The target is a bacterial macro domain-containing protein: MIKYVKGDILLDKAQLVAHGVAPNDHFNQGLALSLRENWPGMYKDFRHYCQTQHPAPGTLWVWVAADGTRFANLLTQEGVQEHGAKPGKASVSHVNHCLRELRKLVESEGVNTVALPRLATGVGGLDWQDVKPLIENHLGDLGATVHVYETYVPGQAA

The starting binder is a nanobody, numbered sequentially along its chain: QVQLVESGGGLVQPGGSLRLSCAASGFTFSDKFMIWVRQAPGKGPEWIAYIYRNSIQYRDDSTKGRFTISRDNAKNTLYLQMTSLKPEDTALYYCARDRFKNNRLVYRGPGTQVTVSS

Folding the sequences together gives this model.
């Protein structure tokens, strides 16, 4: 069941928190920067993963925080190709593939609560009107509670 | 019925190596989070490493670079390769399937003892 909420996704108590990234992302802006500041271990491990495994867009990578929260890093964007370069843009196709993989994770592991942002609309550059239906198509009929943070309110729990 | 059976433990000198195995049955092994956990005498359980498909994570720097988690989906087997073993690595080692949050172990094996002593 999808619930559109406002607040700070980083205060959500969900079992699984998803967000969009690029291969070799530096986590330099927006939600990614907040994630790097709060979970620097995830950032370091993601960089190592990308440098050793060269993941493609359309895939996901999971990281587990000390309190047991799982972060699904959805590779919605084209990779950073050169040293210091910005991440590439997202595509509807890559977002669609990432959401399919996220659904598989939710079902196979019996996840009860999921939180995600306006996926791929910040640095990724997609319009929310194009992303929202994809989220609904893949996650809308899950038994899990899915919080979609449609409005960012820093420091406010949803 | 879910079964997890560990093997490969034993007595080893400091600086030595061991390879632990965990044979899994009764579930679809390839699409589950699998973990290695250890429990030293008088201590609570301590997770070591998670693996989910291509996602691998190690708990902290004390085992990172010395321990390697891997899986063989064709054999339904999880592995922990341990090198440069230290006395503080002495523990009961077991594999598990974990549920999200609270780090409770849903299904675990009986464990295999690793003792590092001269």
């Amino acid at each position: 069941m999808i619930k559109y909420v406002k607040g700070d996704i980083l205060l959500d108590k969900a079992q699984l928190v998803a967000h969009g990234v690029a291969p070799n992302d530096h986590f330099n802006q927006g939600l990614a920067l907040s994630l790097r500041e709060n979970w620097p271990g995830m950032y370091k491990d993601f960089r190592h993963y990308c440098q050793t495994q060269h993941p493609a867009p359309g895939t996901l990578w999971v990281w587990v925080a000390a309190d047991g929260t799982r972060f699904a890093n959805l590779l919605t964007q084209e990779g950073v190709q050169e040293h210091g370069a910005k991440p590439g843009k997202a595509s509807v196709s890559h977002v669609n593939h990432c959401l399919r993989e996220l659904r598989k994770l939710v079902e196979s592991e019996g996840v009860n609560t999921v939180a995600l942002p306006r996926l791929a609309t910040g640095v990724g550059g997609l319009d929310w009107q194009d992303v929202k239906p994809l989220i609904e198509n893949h996650l809308g009929d899950l038994g899990a509670t899915v919080h979609v943070y449609e409005t960012y309110v820093p420091g406010q729990a949803a | 019925q879910v079964q997890l059976v560990e093997s490969g433990g034993g007595l080893v000198q400091p600086g030595g190596s061991l390879r632990l195995s965990c044979a899994a049955s009764g579930f679809t092994f390839s699409d589950k989070f699998m973990i290695w956990v250890r429990q030293a005498p008088g201590k609570g359980p301590e997770w070591i490493a998670y693996i989910y498909r291509n996602s691998i994570q190690y708990r902290d720097d004390s085992t990172k670079g010395r321990f390697t988690i891997s899986r063989d989906n064709a054999k339904n087997t999880l592995y922990l390769q341990m090198t440069s073993l230290k006395p503080e690595d002495t523990a009961l080692y077991y594999c598990a399937r974990d549920r999200f949050k609270n780090n409770r172990l849903v299904y675990r094996g009986p464990g295999t003892q690793v003792t590092v002593s001269s």

All structures and outcomes here are computational predictions rather than measurements.

## Mutant 1: CDR3

The binder's phenylalanine 100 changes to tyrosine and asparagine 103 to glutamine. Phe100 rests against the target's Arg70, Glu109 and Val111, while Asn103 has no steady partner.

Predicted affinity turns out about the same, so the starting design remains the baseline. Tyr100 keeps those contacts and adds target Gln15, suggesting room for a hydroxyl but little reward.

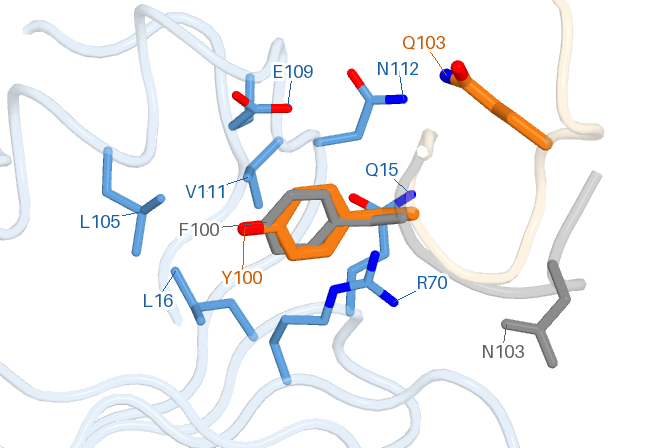
Phenylalanine 100 to tyrosine and asparagine 103 to glutamine (old side chains gray, new orange), with target Gln15, Arg70 and Val111 in blue. In every panel, a dashed line is a polar contact in that particular model; the description keeps to bonds found in a majority of the models.

## Mutant 2: all three loops

Phenylalanine 33 changes to asparagine, arginine 53 to lysine and aspartate 98 to phenylalanine. Phe33 lies against target Val62, Arg70, Leu105 and Glu109. Arg53 and Asp98 form salt bridges with target Glu101 and Arg70, respectively.

Next to the baseline, this mutant is predicted to bind far worse. No reliable pose emerges, though asparagine may be too short to fill Phe33's place.

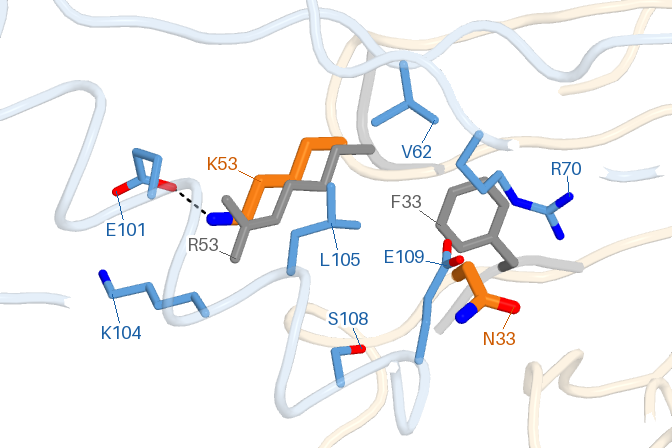
Phenylalanine 33 to asparagine and arginine 53 to lysine, near target Arg70, Glu101 and Glu109.

## Mutant 3: all three loops

Phenylalanine 33 changes to arginine, serine 55 to leucine and the unengaged asparagine 103 to serine. Phe33 touches target Arg70, and Ser55 hydrogen-bonds to the target's backbone at Val62.

The nanobody is now expected to bind far less readily, and its placement is uncertain. Leucine lacks serine's hydroxyl, and Arg33 may repel target Arg70.

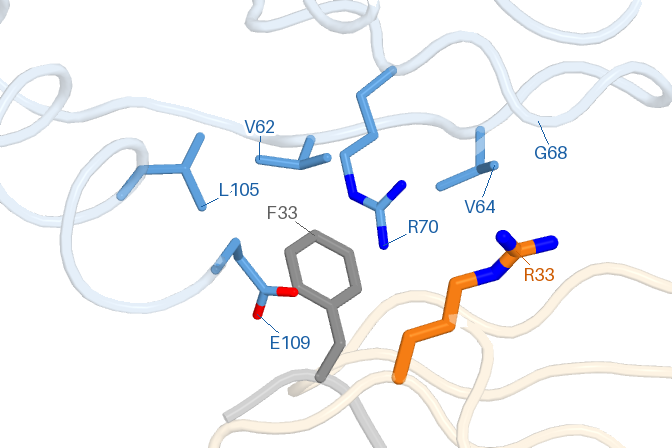
Phenylalanine 33 to arginine, near target Val62, Arg70 and Glu109.

## Mutant 4: CDR1 and CDR2

Phenylalanine 33, beside target Arg70, changes to arginine, and arginine 53, paired with target Glu101, to asparagine.

The modelled grip is far looser, with no dependable pose. Charge repulsion is again plausible, and neutral asparagine cannot keep the salt bridge.

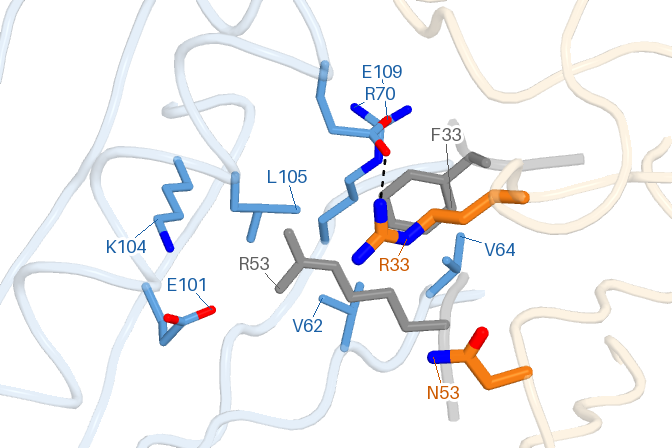
Phenylalanine 33 to arginine and arginine 53 to asparagine, near target Arg70 and Glu101.

## Mutant 5: CDR1 and CDR3

Serine 30 changes to aspartate, phenylalanine 100 to leucine and asparagine 103 to glutamine. Only Phe100 has steady contacts, with target Arg70, Glu109 and Val111.

Predicted affinity comes out higher, making this the new baseline. Leu100 nestles against target Gln15, Arg70 and Val111, Gln103 grazes nearby target loops, and Asp30 stays free. Leucine may fit this patch better than a flat ring, but its effect is not isolated.

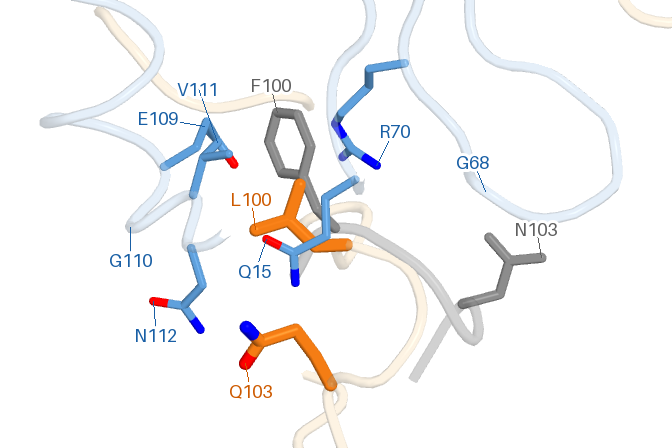
Phenylalanine 100 to leucine and asparagine 103 to glutamine, near target Gln15, Val111 and Asn112.

## Mutant 6: CDR1 and CDR2

Phenylalanine 33 changes to histidine, tyrosine 52 to isoleucine and glutamine 57 to phenylalanine. Both old rings cover target Val62 and Leu105, while Gln57 hydrogen-bonds to the target's Val64 backbone.

Compared with the baseline, computed binding is far worse, and the binder cannot be placed reliably. Losing that hydrogen bond or the fit over the hydrophobic patch could be responsible.

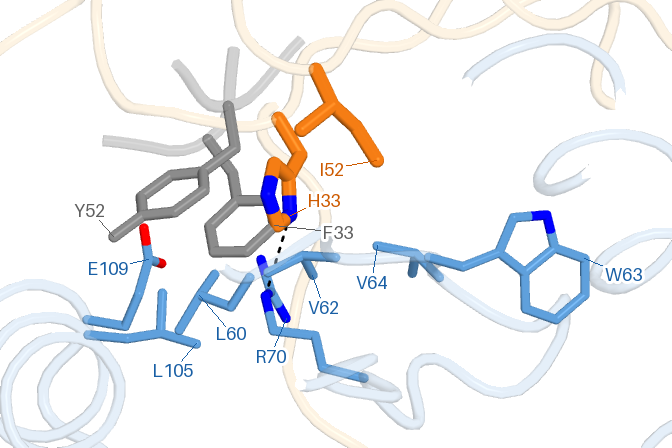
Phenylalanine 33 to histidine and tyrosine 52 to isoleucine, near target Val62 and Leu105.

## Mutant 7: CDR3

Aspartate 98 changes to asparagine and lysine 101 to leucine. Asp98 pairs with target Arg70. Lys101 forms a salt bridge with target Asp67 and hydrogen bonds with Ala14, Gln15 and Thr69.

This mutant is predicted to bind less readily. Asn98 only brushes target Arg70 and Glu109, and Leu101 touches just Gly68. A greasy side chain probably suits lysine's polar surroundings poorly, though either change could contribute.

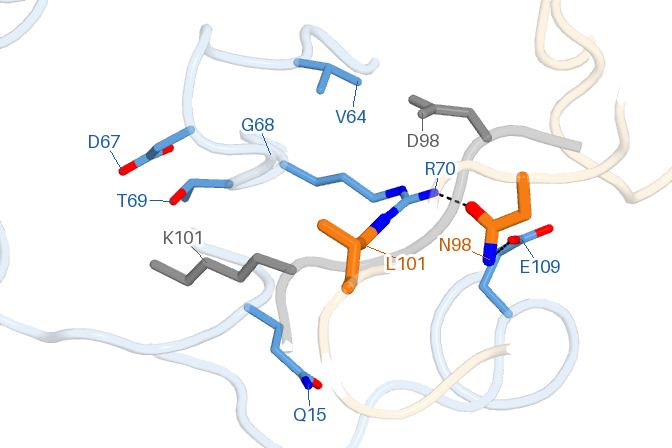
Lysine 101 to leucine and aspartate 98 to asparagine, near target Asp67, Thr69 and Arg70.

## Mutant 8: CDR2 and CDR3

Serine 55 changes to glycine and glutamine 103 to tyrosine. Ser55 touches target Trp61 and bonds to the Val62 backbone, while Gln103 skims target Gln15, Gly110 and Asn112.

The predicted grip is much looser, without a trustworthy pose. Glycine removes a hydroxyl and may make CDR2 floppier, while tyrosine could crowd the rim.

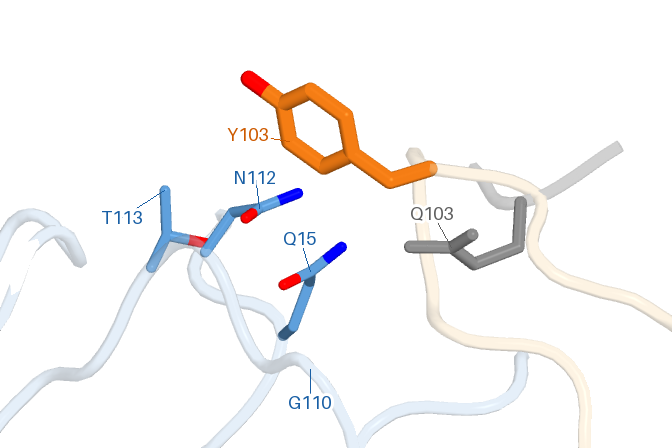
Glutamine 103 to tyrosine, near target Gln15, Gly110 and Asn112.

## Mutant 9: CDR2 and CDR3

Glutamine 57, bonded to the target's Val64 backbone, changes to methionine. Lysine 101, paired with target Asp67, changes to asparagine.

Computed affinity ends up far lower, and the pose is unresolved. Methionine likely cannot replace the amide's hydrogen bond, and asparagine lacks lysine's reach and charge.

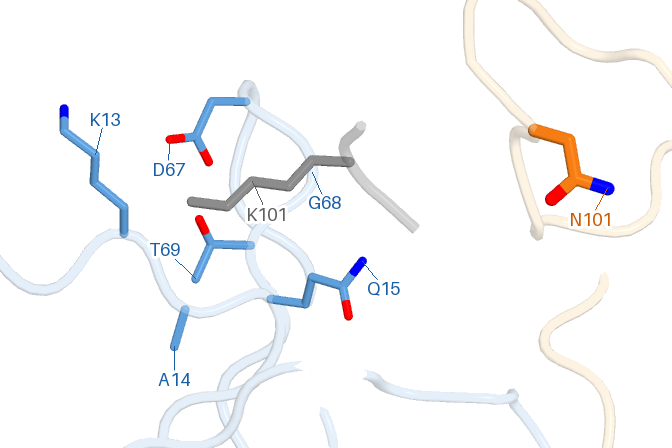
Lysine 101 to asparagine, overlaid on the baseline's pose near target Gln15, Asp67 and Thr69.

## Mutant 10: CDR3

Aspartate 98 and arginine 99 both change to proline. Each holds target Arg70, Asp98 by a salt bridge and Arg99 through its backbone.

Against the baseline, predicted binding is far better, and both prolines carry forward. Each offers target Arg70 a backbone hydrogen bond, so the salt bridge proves dispensable here. The binder's Lys32, Lys64 and Arg97 gain contacts with target Ser108, His48 and Glu109, respectively, although Phe33 and Lys101 lose some. Proline restricts backbone motion and may hold CDR3 in a shape that fits.

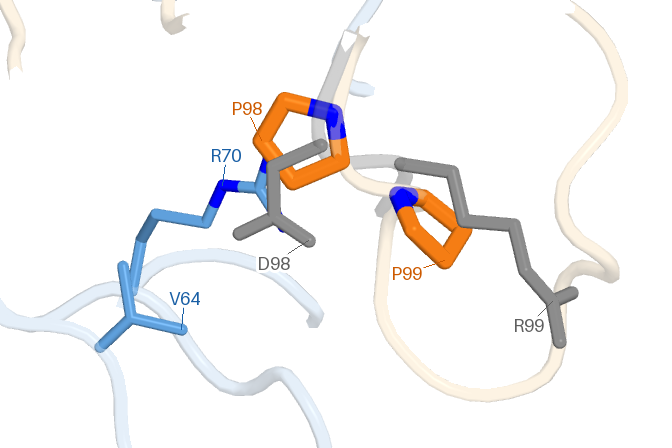
Aspartate 98 and arginine 99 to proline, near target Val64 and Arg70.

## Mutant 11: CDR2

Tyrosine 50 changes to tryptophan and tyrosine 52 to asparagine. Tyr50 leans on target Val64, and Tyr52 on target Val62 and Leu105.

The nanobody is expected to bind much less readily. Trp50 keeps its contact, but Asn52 scarcely reaches target Val62, and the binder's Asp31 and Ser55 lose hydrogen bonds. Small, polar asparagine probably leaves the hydrophobic patch poorly covered.

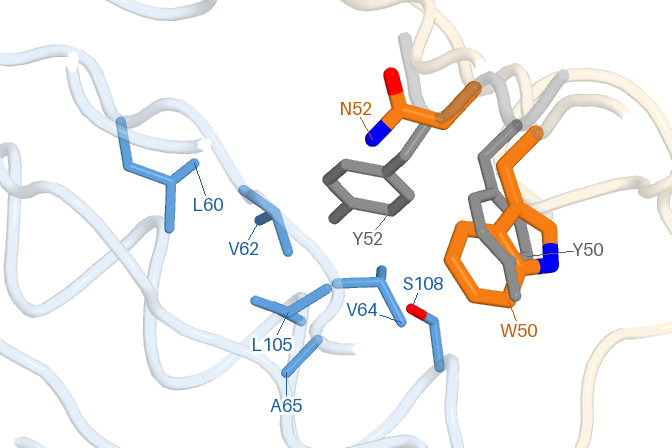
Tyrosine 52 to asparagine and tyrosine 50 to tryptophan, near target Val62, Val64 and Leu105.

## Mutant 12: CDR2

Serine 55 changes to phenylalanine and glutamine 57 to tryptophan. The old side chains hydrogen-bond to a target strand's backbone at Val62 and Val64.

The modelled hold is far looser than before. Phe55 meets target Tyr49, and Trp57 meets target Asp45, Trp61 and Trp63, but both hydrogen bonds vanish. Exposed backbone apparently needs polar partners more than aromatic bulk.

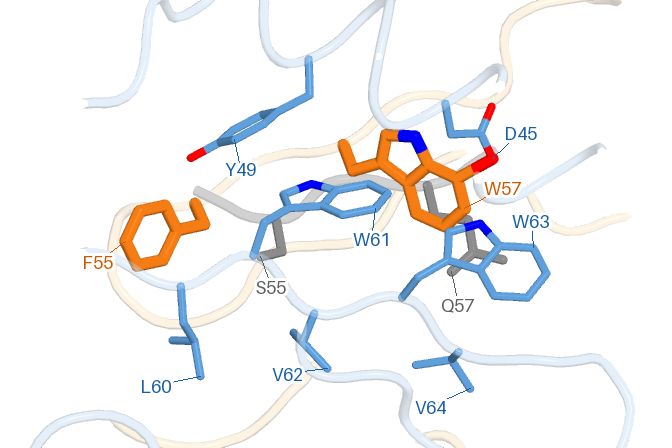
Glutamine 57 to tryptophan and serine 55 to phenylalanine, near target Tyr49, Trp61 and Trp63.

## Mutant 13: CDR1

Aspartate 31 changes to lysine and lysine 32 to glutamate. Both old residues touch Ser108 on a target helix.

Predicted affinity falls sharply. Neither replacement finds a steady partner, and target Glu109 loses its bonds to the binder's Phe33 and Arg97, a loss that new CDR2 hydrogen bonds apparently cannot offset. Glu32 may be repelled by that same target glutamate.

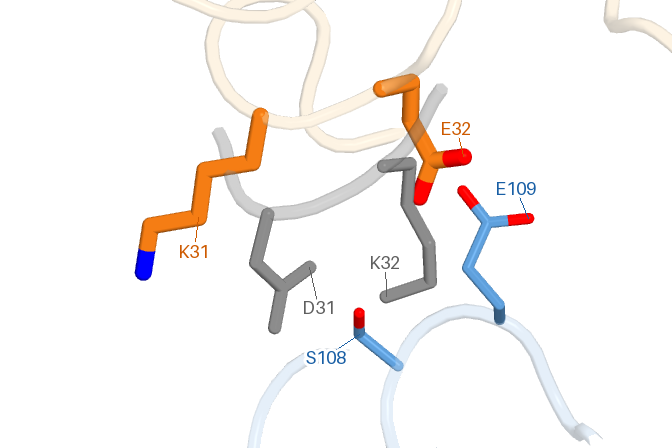
Aspartate 31 to lysine and lysine 32 to glutamate, near target Ser108 and Glu109.

## Mutant 14: CDR2 and CDR3

Tyrosine 50, against target Val64, changes to tryptophan, and asparagine 102, without a steady contact, to tyrosine.

The mutant is predicted to bind about as well as the baseline, which stays. Trp50 still covers target Val64 and Tyr102 bonds to the backbone of target Lys13, but salt bridges disappear elsewhere. Tryptophan seems tolerated, pointing to Asn52 as the likelier problem in mutant 11.

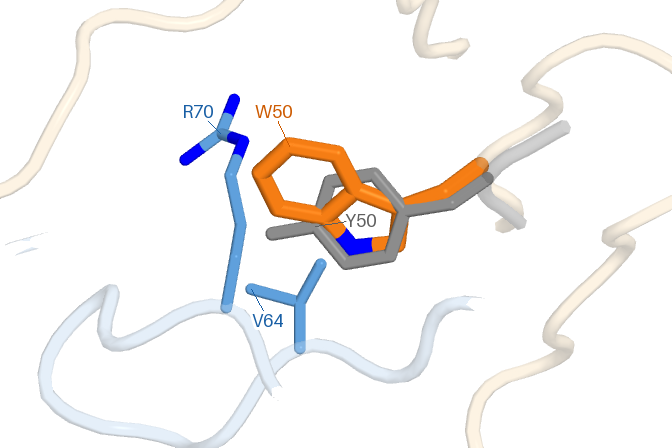
Tyrosine 50 to tryptophan, near target Val64 and Arg70.

## Mutant 15: CDR1 and CDR2

Phenylalanine 33 changes to glutamine and tyrosine 58 to phenylalanine. Phe33 touches target Val62, Val64, Arg70 and Glu109, while Tyr58 makes no lasting contact.

The nanobody is now predicted to bind more readily and becomes the baseline. Gln33 keeps the backbone bond to target Glu109 and adds side-chain hydrogen bonds to it and Arg70. An amide both donates and accepts, and glutamine seems long enough to reach both charges. Phe58 stays off the target, though an indirect contribution is possible.

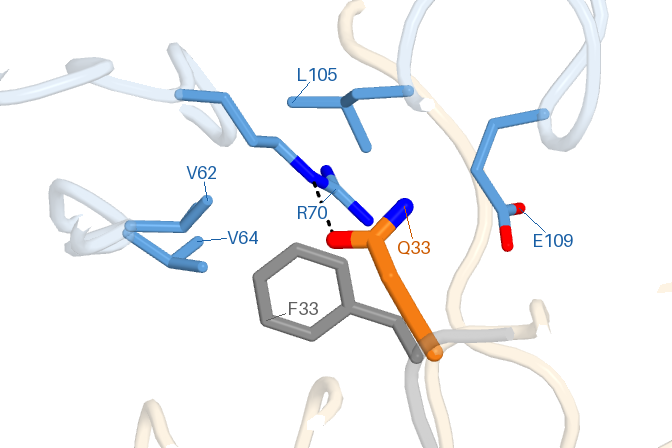
Phenylalanine 33 to glutamine, near target Arg70 and Glu109.

## Mutant 16: all three loops

Glutamine 33 changes to isoleucine, asparagine 54 to histidine and leucine 100 to lysine. Gln33 links target Arg70 and Glu109, Asn54 grazes target Tyr49 and Trp61, and Leu100 touches target Gln15 and Val111.

The computed grip is far looser. Ile33 loses the side-chain hydrogen bonds, Lys100 shifts to target Gly110, and His54 remains peripheral. Swapping polar and hydrophobic character at 33 and 100 likely mismatches both sites.

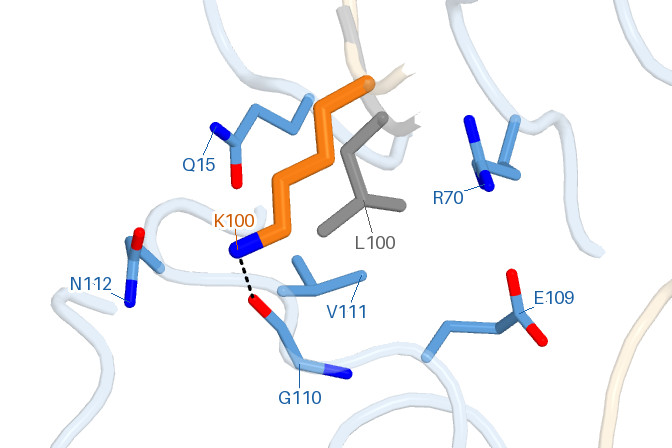
Leucine 100 to lysine, near target Gln15, Gly110 and Val111.

## Mutant 17: CDR3

Proline 99 and lysine 101 both change to arginine. Pro99's backbone bonds to target Arg70, and Lys101 pairs with target Asp67.

Predicted affinity turns out far lower. Arg99 keeps the backbone bond, but Arg101 leaves target Asp67 and approaches the target's positively charged Lys13. Repulsion, a more flexible loop or both may explain the drop.

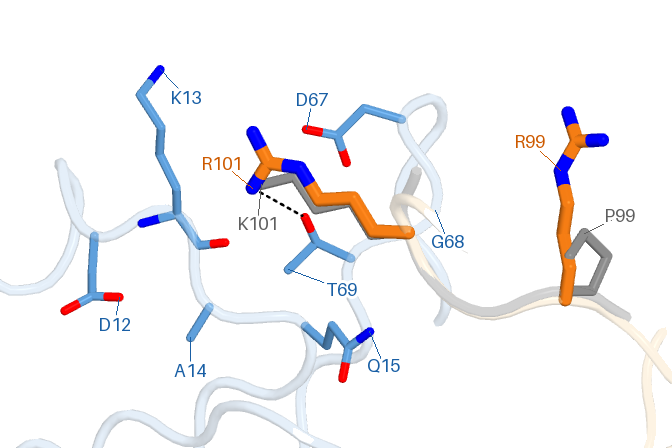
Lysine 101 and proline 99 to arginine, near target Lys13, Gln15 and Asp67.

## Mutant 18: CDR1 and CDR3

Glutamine 33 and lysine 101 both change to tyrosine. Gln33 bonds to target Arg70 and Glu109, and Lys101 to target Asp67 and Thr69.

Next to the baseline, modelled binding is far worse. With no reliable pose, contacts cannot explain why, but rigid rings may be unable to reproduce those polar links.

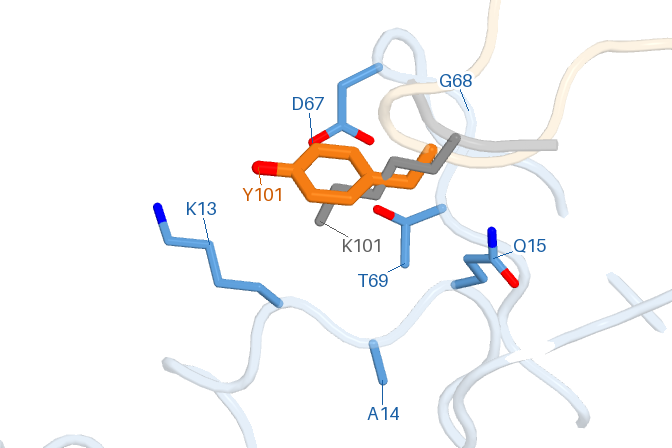
Lysine 101 to tyrosine, near target Gln15, Asp67 and Thr69.

## What this target wants

The best design is mutant 15, predicted to bind far better than the start, with a confidently modelled interface. It carries Asp30, Leu100 and Gln103 from mutant 5, Pro98 and Pro99 from mutant 10, and its own Gln33 and Phe58.

Its sequence is: QVQLVESGGGLVQPGGSLRLSCAASGFTFDDKQMIWVRQAPGKGPEWIAYIYRNSIQFRDDSTKGRFTISRDNAKNTLYLQMTSLKPEDTALYYCARPPLKNQRLVYRGPGTQVTVSS

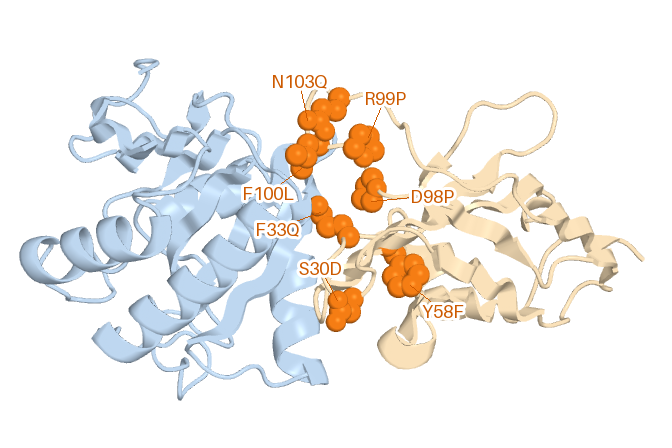
The final complex, with the target pale blue, the binder pale orange and side chains that differ from the start as orange spheres.

Because the changes came in groups, individual preferences are inferences. Along the target strand holding Val62 and Val64, the predictions favor aromatic rings at binder positions 50 and 52 to cover hydrophobic side chains, with Ser55 and Gln57 bonding to the backbone. Around target Arg70 and Glu109, they favor glutamine at 33 and prolines at 98 and 99. The binder's Asp31 and Lys32 rest on target Ser108, Leu100 covers target Val111, and Lys101 and framework Lys64 pair with target Asp67 and Asp45, respectively.

The predictions argue against reversing the charges at 31 and 32, shrinking Tyr52, or removing the hydrogen-bonding groups at 55 and 57. They also disfavor positive charge at 33 or 100, and every mutant that replaces Lys101, even with arginine, is predicted to bind worse.